Scientist: The target is an S26 family signal peptidase from Streptomyces, possibly just one domain of it: MRWTAIVVLSLAAGLVWRIRRTNLRVTVVGSSMEPGLPHGTQVFTKRVPPQQLASGDIVVLPEPGSGQLIIKRIAAVGGEPAPEPMDGDPRVPRDMVVLLGDNPSHSHDSRHFGYVPARHIRGRVVRVA

The starting binder is a nanobody: QVQLVESGGGLVQTGDSLRLSCAASGRTFSHSAMGWFRQAPGKERELVAAISGSGRRTYYADFAKGRFTISRDNAKNMLYLRMSSLKPEDTAVYYCAASEFSNPSKDEDYYAYWGQGTQVTVSS

How does it sit on the target?

Colleague: Mainly through CDR3. Numbering each chain sequentially, with no antibody scheme, binder Glu100 forms a salt bridge with target Arg119 and a hydrogen bond with His120, while binder Phe101 rests against target Pro64, Val116, Pro117 and His120. Binder Ser102 and Asn103 hydrogen-bond to the target backbone between His112 and Tyr115, and binder Tyr110 lies against target Pro64, Gly65 and Phe113. From CDR1 and CDR2, His31 and Arg56 touch target Pro93 and Gly88, respectively. All structures and outcomes here are computed predictions, untested by experiment.

Scientist: Would Ser102 to Leu with Asn103 to Arg be a gain or a loss for the binder?

Colleague: A large predicted loss. Both original side chains hydrogen-bond to the target backbone, and this variant has no reliable bound pose. Longer side chains may not fit so close to that backbone, but neither mutation can be blamed alone.

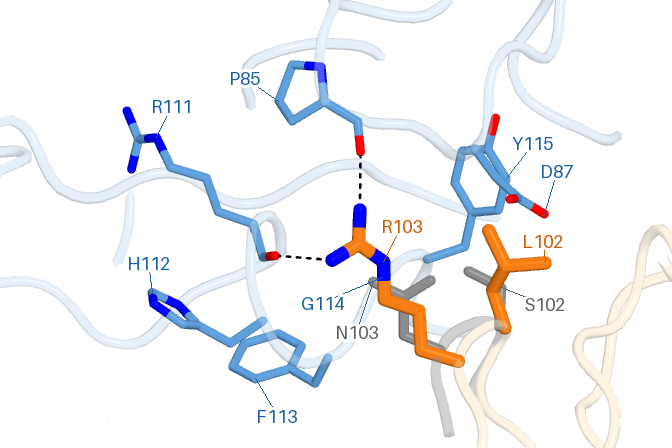
Ser102 to Leu and Asn103 to Arg, with old side chains in gray, new ones in orange and target residues, including His112 through Tyr115, in blue. These views use one predicted model apiece and draw its polar contacts as dashes; the text counts only contacts that most of the models share.

Scientist: Compared with the starting design, our reference, does Ser52 to Met with Asn103 to Thr improve binding?

Colleague: No, predicted binding declines sharply. Binder Ser52 only grazes target Asp87, whereas Asn103 bonds to the backbone of target His112 and Phe113. The variant cannot be placed with confidence, so crowding by methionine or by threonine's branched side chain is only a guess.

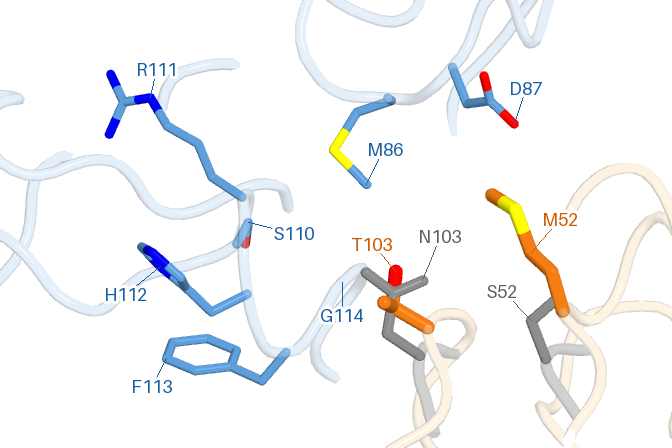
Ser52 to Met and Asn103 to Thr, with target Asp87, His112 and Phe113.

Scientist: After Ser102 to Gly and Asp109 to Glu, how well does the nanobody bind?

Colleague: Probably far less well, with no dependable pose predicted. Binder Asp109 hardly meets target Gly65, but Ser102 holds target Tyr115 through both backbone and side chain. Glycine removes the hydroxyl and may loosen the loop.

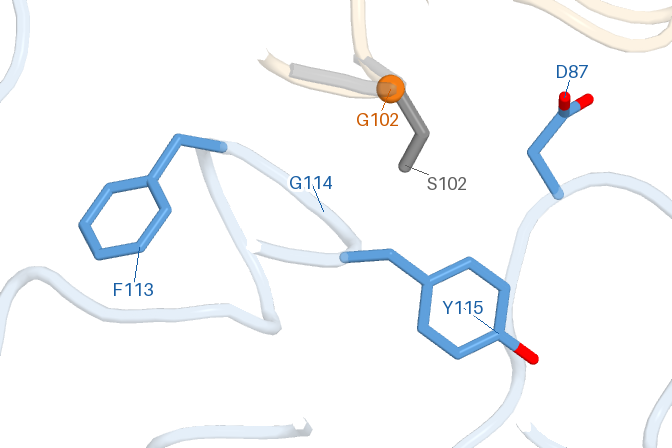
Ser102 to Gly, with target Phe113, Gly114 and Tyr115.

Scientist: Is Asp109 to Glu alone likely to strengthen binding?

Colleague: Yes, it is predicted to, and this becomes the reference. Either acid just brushes target Gly65, so the contacts don't explain the gain. The result does point to the glycine as the problem in the previous variant.

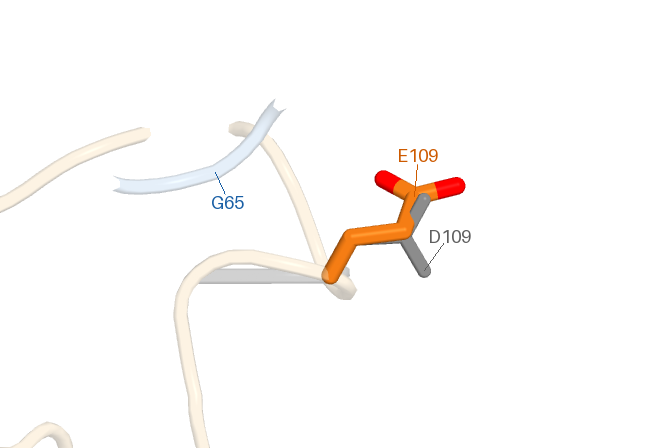
Asp109 to Glu, with target Gly65.

Scientist: True or false: adding Arg57 to Gln and Ser102 to Leu would boost affinity.

Colleague: False; predicted affinity drops steeply. Binder Arg57 has only a glancing contact with target Arg111 to lose, while leucine cannot make the side-chain bond from Ser102 to target Tyr115. Neither variant containing that leucine finds a convincing pose, which casts suspicion on it.

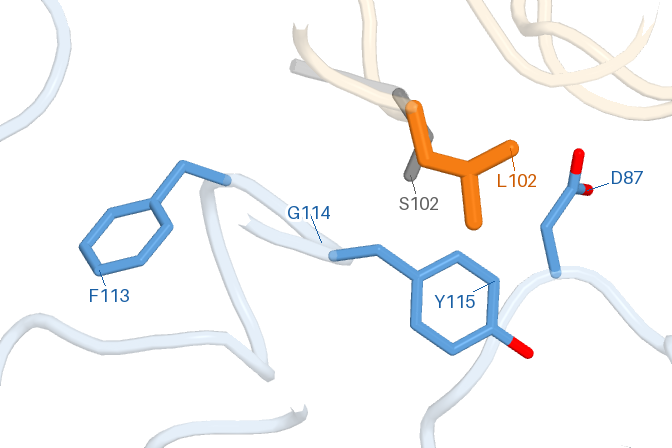
Ser102 to Leu, with target Phe113, Gly114 and Tyr115.

Scientist: Would a variant with Arg56 to Lys and Asn103 to Glu be preferred over the reference?

Colleague: No, the reference is predicted to bind far better. Binder Glu103 keeps the backbone pairing with target Phe113, but loses the bond to His112 and brings a negative charge near Asp87, which plausibly repels it. Binder Lys56 only skims target Gly88, where arginine packs, and binder Glu100 loses its bond to target His120.

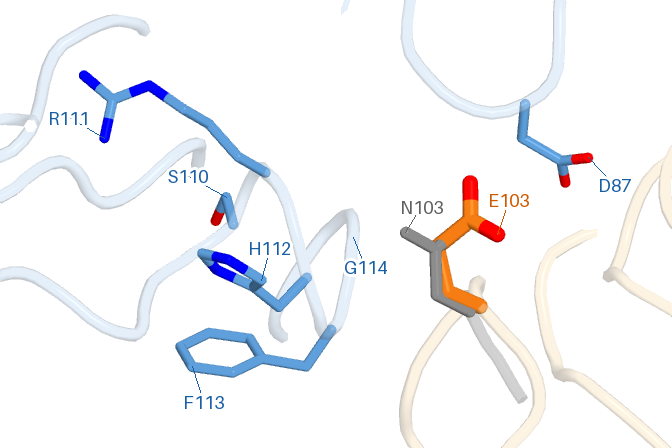
Asn103 to Glu, with target Asp87, His112 and Phe113.

Scientist: Would Asn103 to Phe be a gain or a loss?

Colleague: Neither one, as modelled, so the reference stays. The ring gives up the hydrogen bond to target His112, keeps the backbone pairing with Phe113, and adds packing against Met86, Asp87 and Arg111. Binder Arg57 also gains a salt bridge with target Asp87. The new contacts may roughly repay the lost bond.

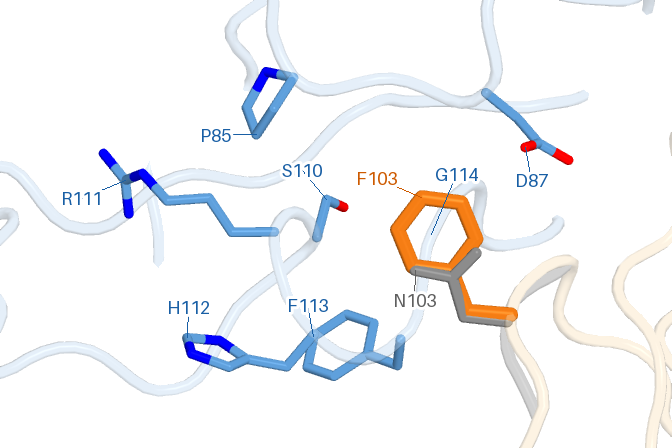
Asn103 to Phe, with target Asp87, Arg111, His112 and Phe113.

Scientist: Against the reference, does Glu100 to Asp with Phe101 to Trp improve binding?

Colleague: No, computed binding declines. Aspartate retains the salt bridge to target Arg119 and the bond to His120, and tryptophan touches the same residues as phenylalanine. The contacts show no cause, though a shorter acid or bulkier ring might fit less comfortably.

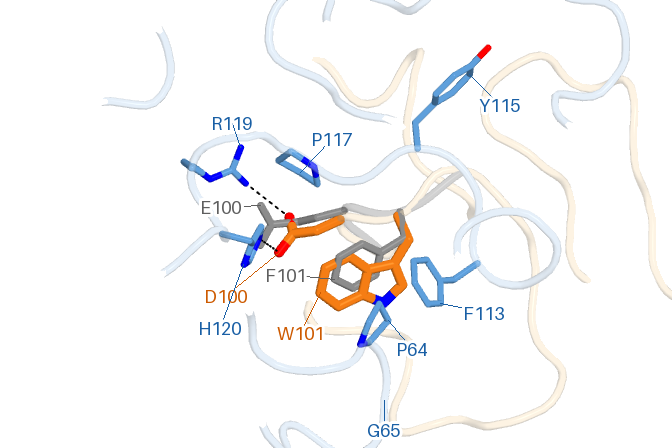
Glu100 to Asp and Phe101 to Trp, with target Pro64, Pro117, Arg119 and His120.

Scientist: After Glu100 to Asn and Phe101 to Tyr, how well does it bind?

Colleague: Better than before, by prediction, and both mutations join Glu109 in the reference. Binder Asn100 trades the salt bridge for a hydrogen bond to target Arg119 and packs against Pro117 and His120, so a charge seems unnecessary here. Tyrosine keeps phenylalanine's packing partners. The credit belongs to the pair.

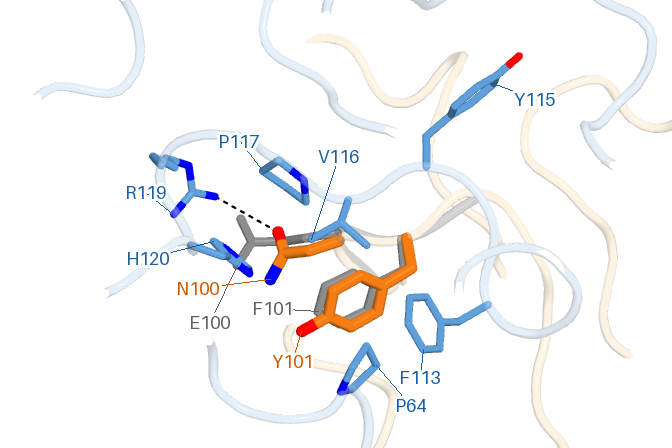
Glu100 to Asn and Phe101 to Tyr, with target Pro64, Pro117, Arg119 and His120.

Scientist: Is Arg56 to Met likely to strengthen binding?

Colleague: No, it is predicted to be neutral and is not kept. In the current reference, binder Arg56 forms a salt bridge with target Asp89. Methionine loses that, but the backbone of binder Gly53 and Ser54 gains hydrogen bonds to target Asp87, perhaps compensating.

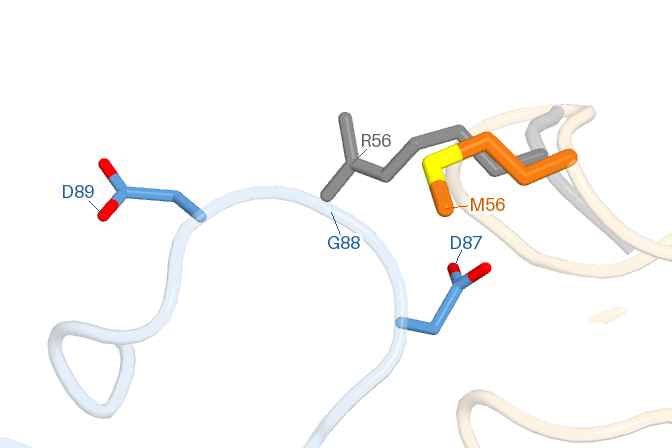
Arg56 to Met, with target Asp87, Gly88 and Asp89.

Scientist: True or false: Ser52 to Val with Asn103 to Tyr would raise affinity.

Colleague: False; modelled affinity goes down a long way. Neither residue at binder position 52 makes steady contact. The new tyrosine bonds to the backbone of target Pro85 instead of His112, and binder Tyr110 loses its bond to target Phe113. The hydroxyl may shift CDR3, or valine may disturb CDR2.

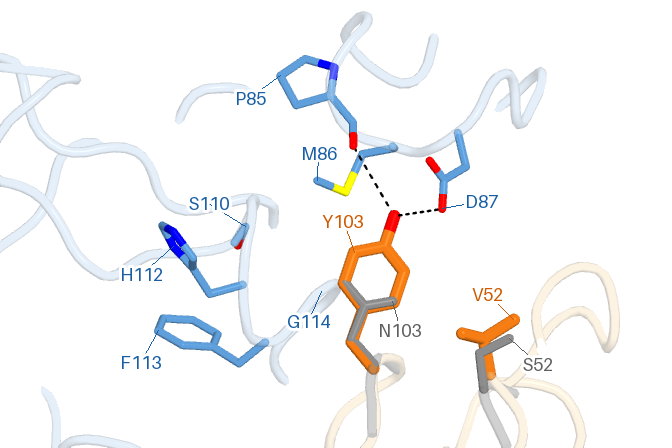
Ser52 to Val and Asn103 to Tyr, with target Pro85, His112 and Phe113.

Scientist: Would a variant with Tyr101 to Phe and Glu109 to Asp be preferred?

Colleague: No, the reference is expected to bind better. Both restored residues keep the same partners, and CDR2 even gains backbone bonds to target Asp87, so the contacts leave this unexplained. At least one of binder Tyr101 and Glu109 appears to matter.

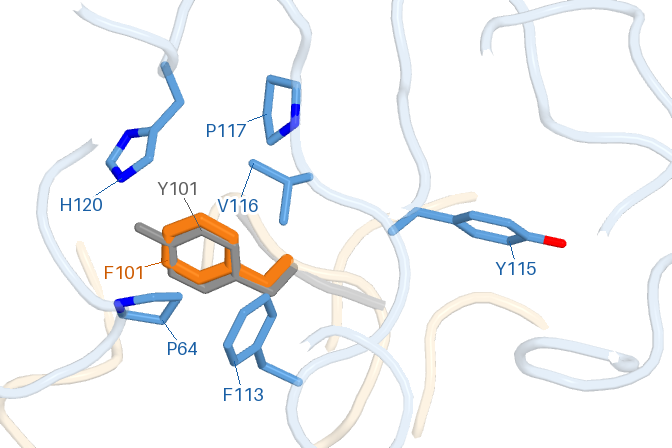
Tyr101 to Phe, with target Pro64, Val116, Pro117 and His120.

Scientist: Would Ser54 to Asn with Ser102 to Asn be a gain or a loss?

Colleague: A large predicted loss, leaving no trustworthy pose. In the reference, binder Ser54 has no stable contact, while Ser102 pairs with the backbone of both target Phe113 and Tyr115. Taken with leucine and glycine, this suggests that position 102 needs both serine's small size and its hydroxyl, although it is never mutated alone.

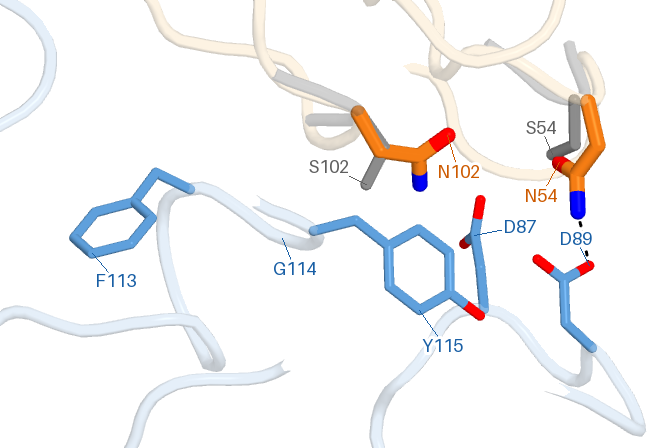
Ser54 to Asn and Ser102 to Asn, with target Asp87, Phe113 and Tyr115.

Scientist: Compared with the reference, does Arg56 to Lys with Asn103 to Phe improve binding?

Colleague: Yes, predicted binding improves, and both are carried forward. Binder Lys56 keeps the salt bridge to target Asp89 and adds a bond to the backbone of Asp87. Binder Phe103 exchanges the bond to target His112 for packing against Met86 and Arg111. Phenylalanine alone is neutral in an earlier reference, so the gain may depend on the lysine or on the intervening mutations.

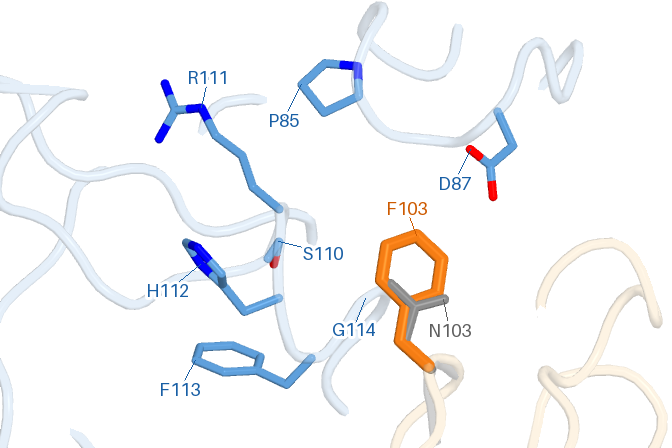
Asn103 to Phe, with target Arg111, His112, Phe113 and Gly114.

Scientist: After Arg57 to His and Tyr110 to Ser, how well does it bind?

Colleague: Probably much less well, as the prediction settles on no clear pose. In the reference, binder Arg57 forms a salt bridge with target Asp87, and binder Tyr110 covers target Pro64, Gly65 and Phe113, bonding to the last one's backbone. Histidine is mostly uncharged and serine is short, so either could remove an anchor.

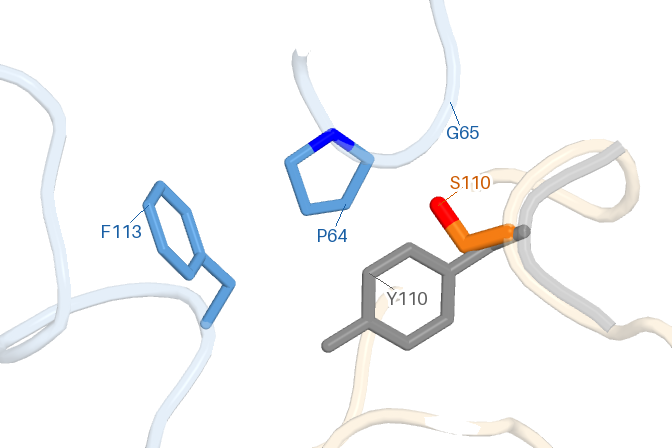
Tyr110 to Ser, with target Pro64, Gly65 and Phe113.

Scientist: Is Tyr101 to Ile with Pro104 to Thr likely to strengthen binding?

Colleague: No, it is predicted to weaken it greatly. Isoleucine touches target Pro64 and Phe113, but loses tyrosine's packing with Val116, Pro117 and His120 and its hydrogen bond to His120. Binder Tyr110 also comes away from target Phe113. Threonine, like proline, hardly reaches target His112, though losing proline's rigidity could reshape the loop.

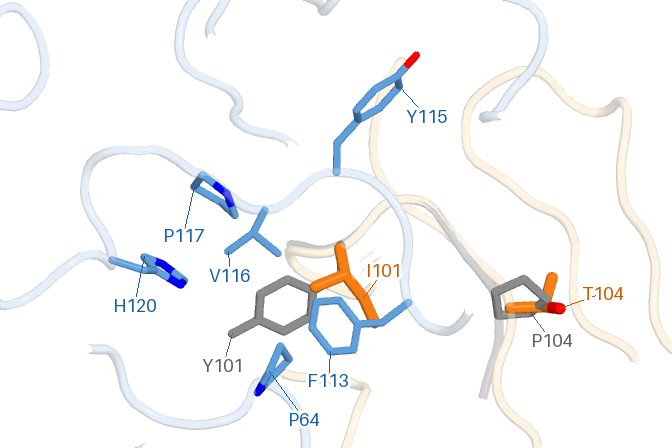
Tyr101 to Ile and Pro104 to Thr, with target Pro64, Phe113, Val116, Pro117 and His120.

Scientist: True or false: Tyr101 to Phe with Phe103 to Asn would boost affinity.

Colleague: False; computed affinity falls sharply. Binder position 101 loses its bond to target His120, and position 103 regains the bond to target His112 but leaves Met86 and Arg111. Target Asp87 bonds to binder residues 52 to 54 in place of Lys56 and Arg57. The hydroxyl and the ring may together support a better arrangement of both loops.

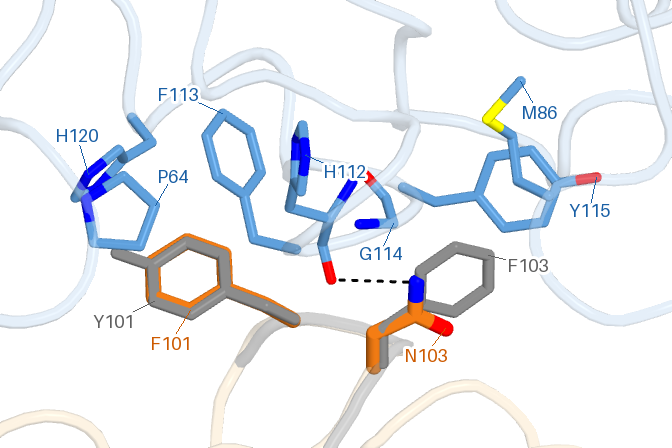
Tyr101 to Phe and Phe103 to Asn, with target Met86, His112, Phe113 and His120.

Scientist: Which design is best overall?

Colleague: The one combining Arg56 to Lys, Glu100 to Asn, Phe101 to Tyr, Asn103 to Phe and Asp109 to Glu. It has a confidently modelled interface and is predicted to bind far better than the start: QVQLVESGGGLVQTGDSLRLSCAASGRTFSHSAMGWFRQAPGKERELVAAISGSGKRTYYADFAKGRFTISRDNAKNMLYLRMSSLKPEDTAVYYCAASNYSFPSKDEEYYAYWGQGTQVTVSS

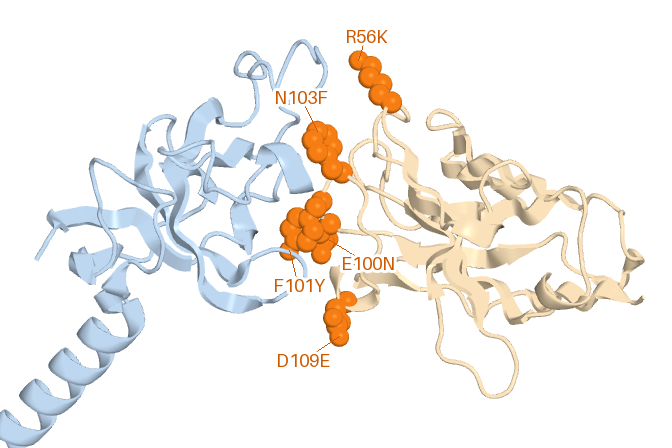
The whole final complex, with the target in pale blue, the binder in pale orange and side chains that differ from the start as orange spheres.

Scientist: What does this target want from a binder?

Colleague: The predictions favor a CDR3 that pairs with the backbone of target Phe113 and Tyr115, with serine at binder position 102 and aromatic rings around it. On the binder, that means Tyr101 against the target's Pro64, Val116, Pro117 and His120, Phe103 reaching its Met86 and Arg111, and Tyr110 over its Pro64 and Phe113. They also favor asparagine at 100 alongside Tyr101, glutamate at 109 for unclear reasons, and positive side chains at 56 and 57 facing target Asp89 and Asp87, though methionine is tolerated at 56.

They disfavor replacing binder Ser102, shrinking Tyr110, putting isoleucine or tryptophan at 101, or putting a charged residue, threonine or tyrosine at 103. Those cautions come from paired mutations, so each is less certain than the outcome of its pair.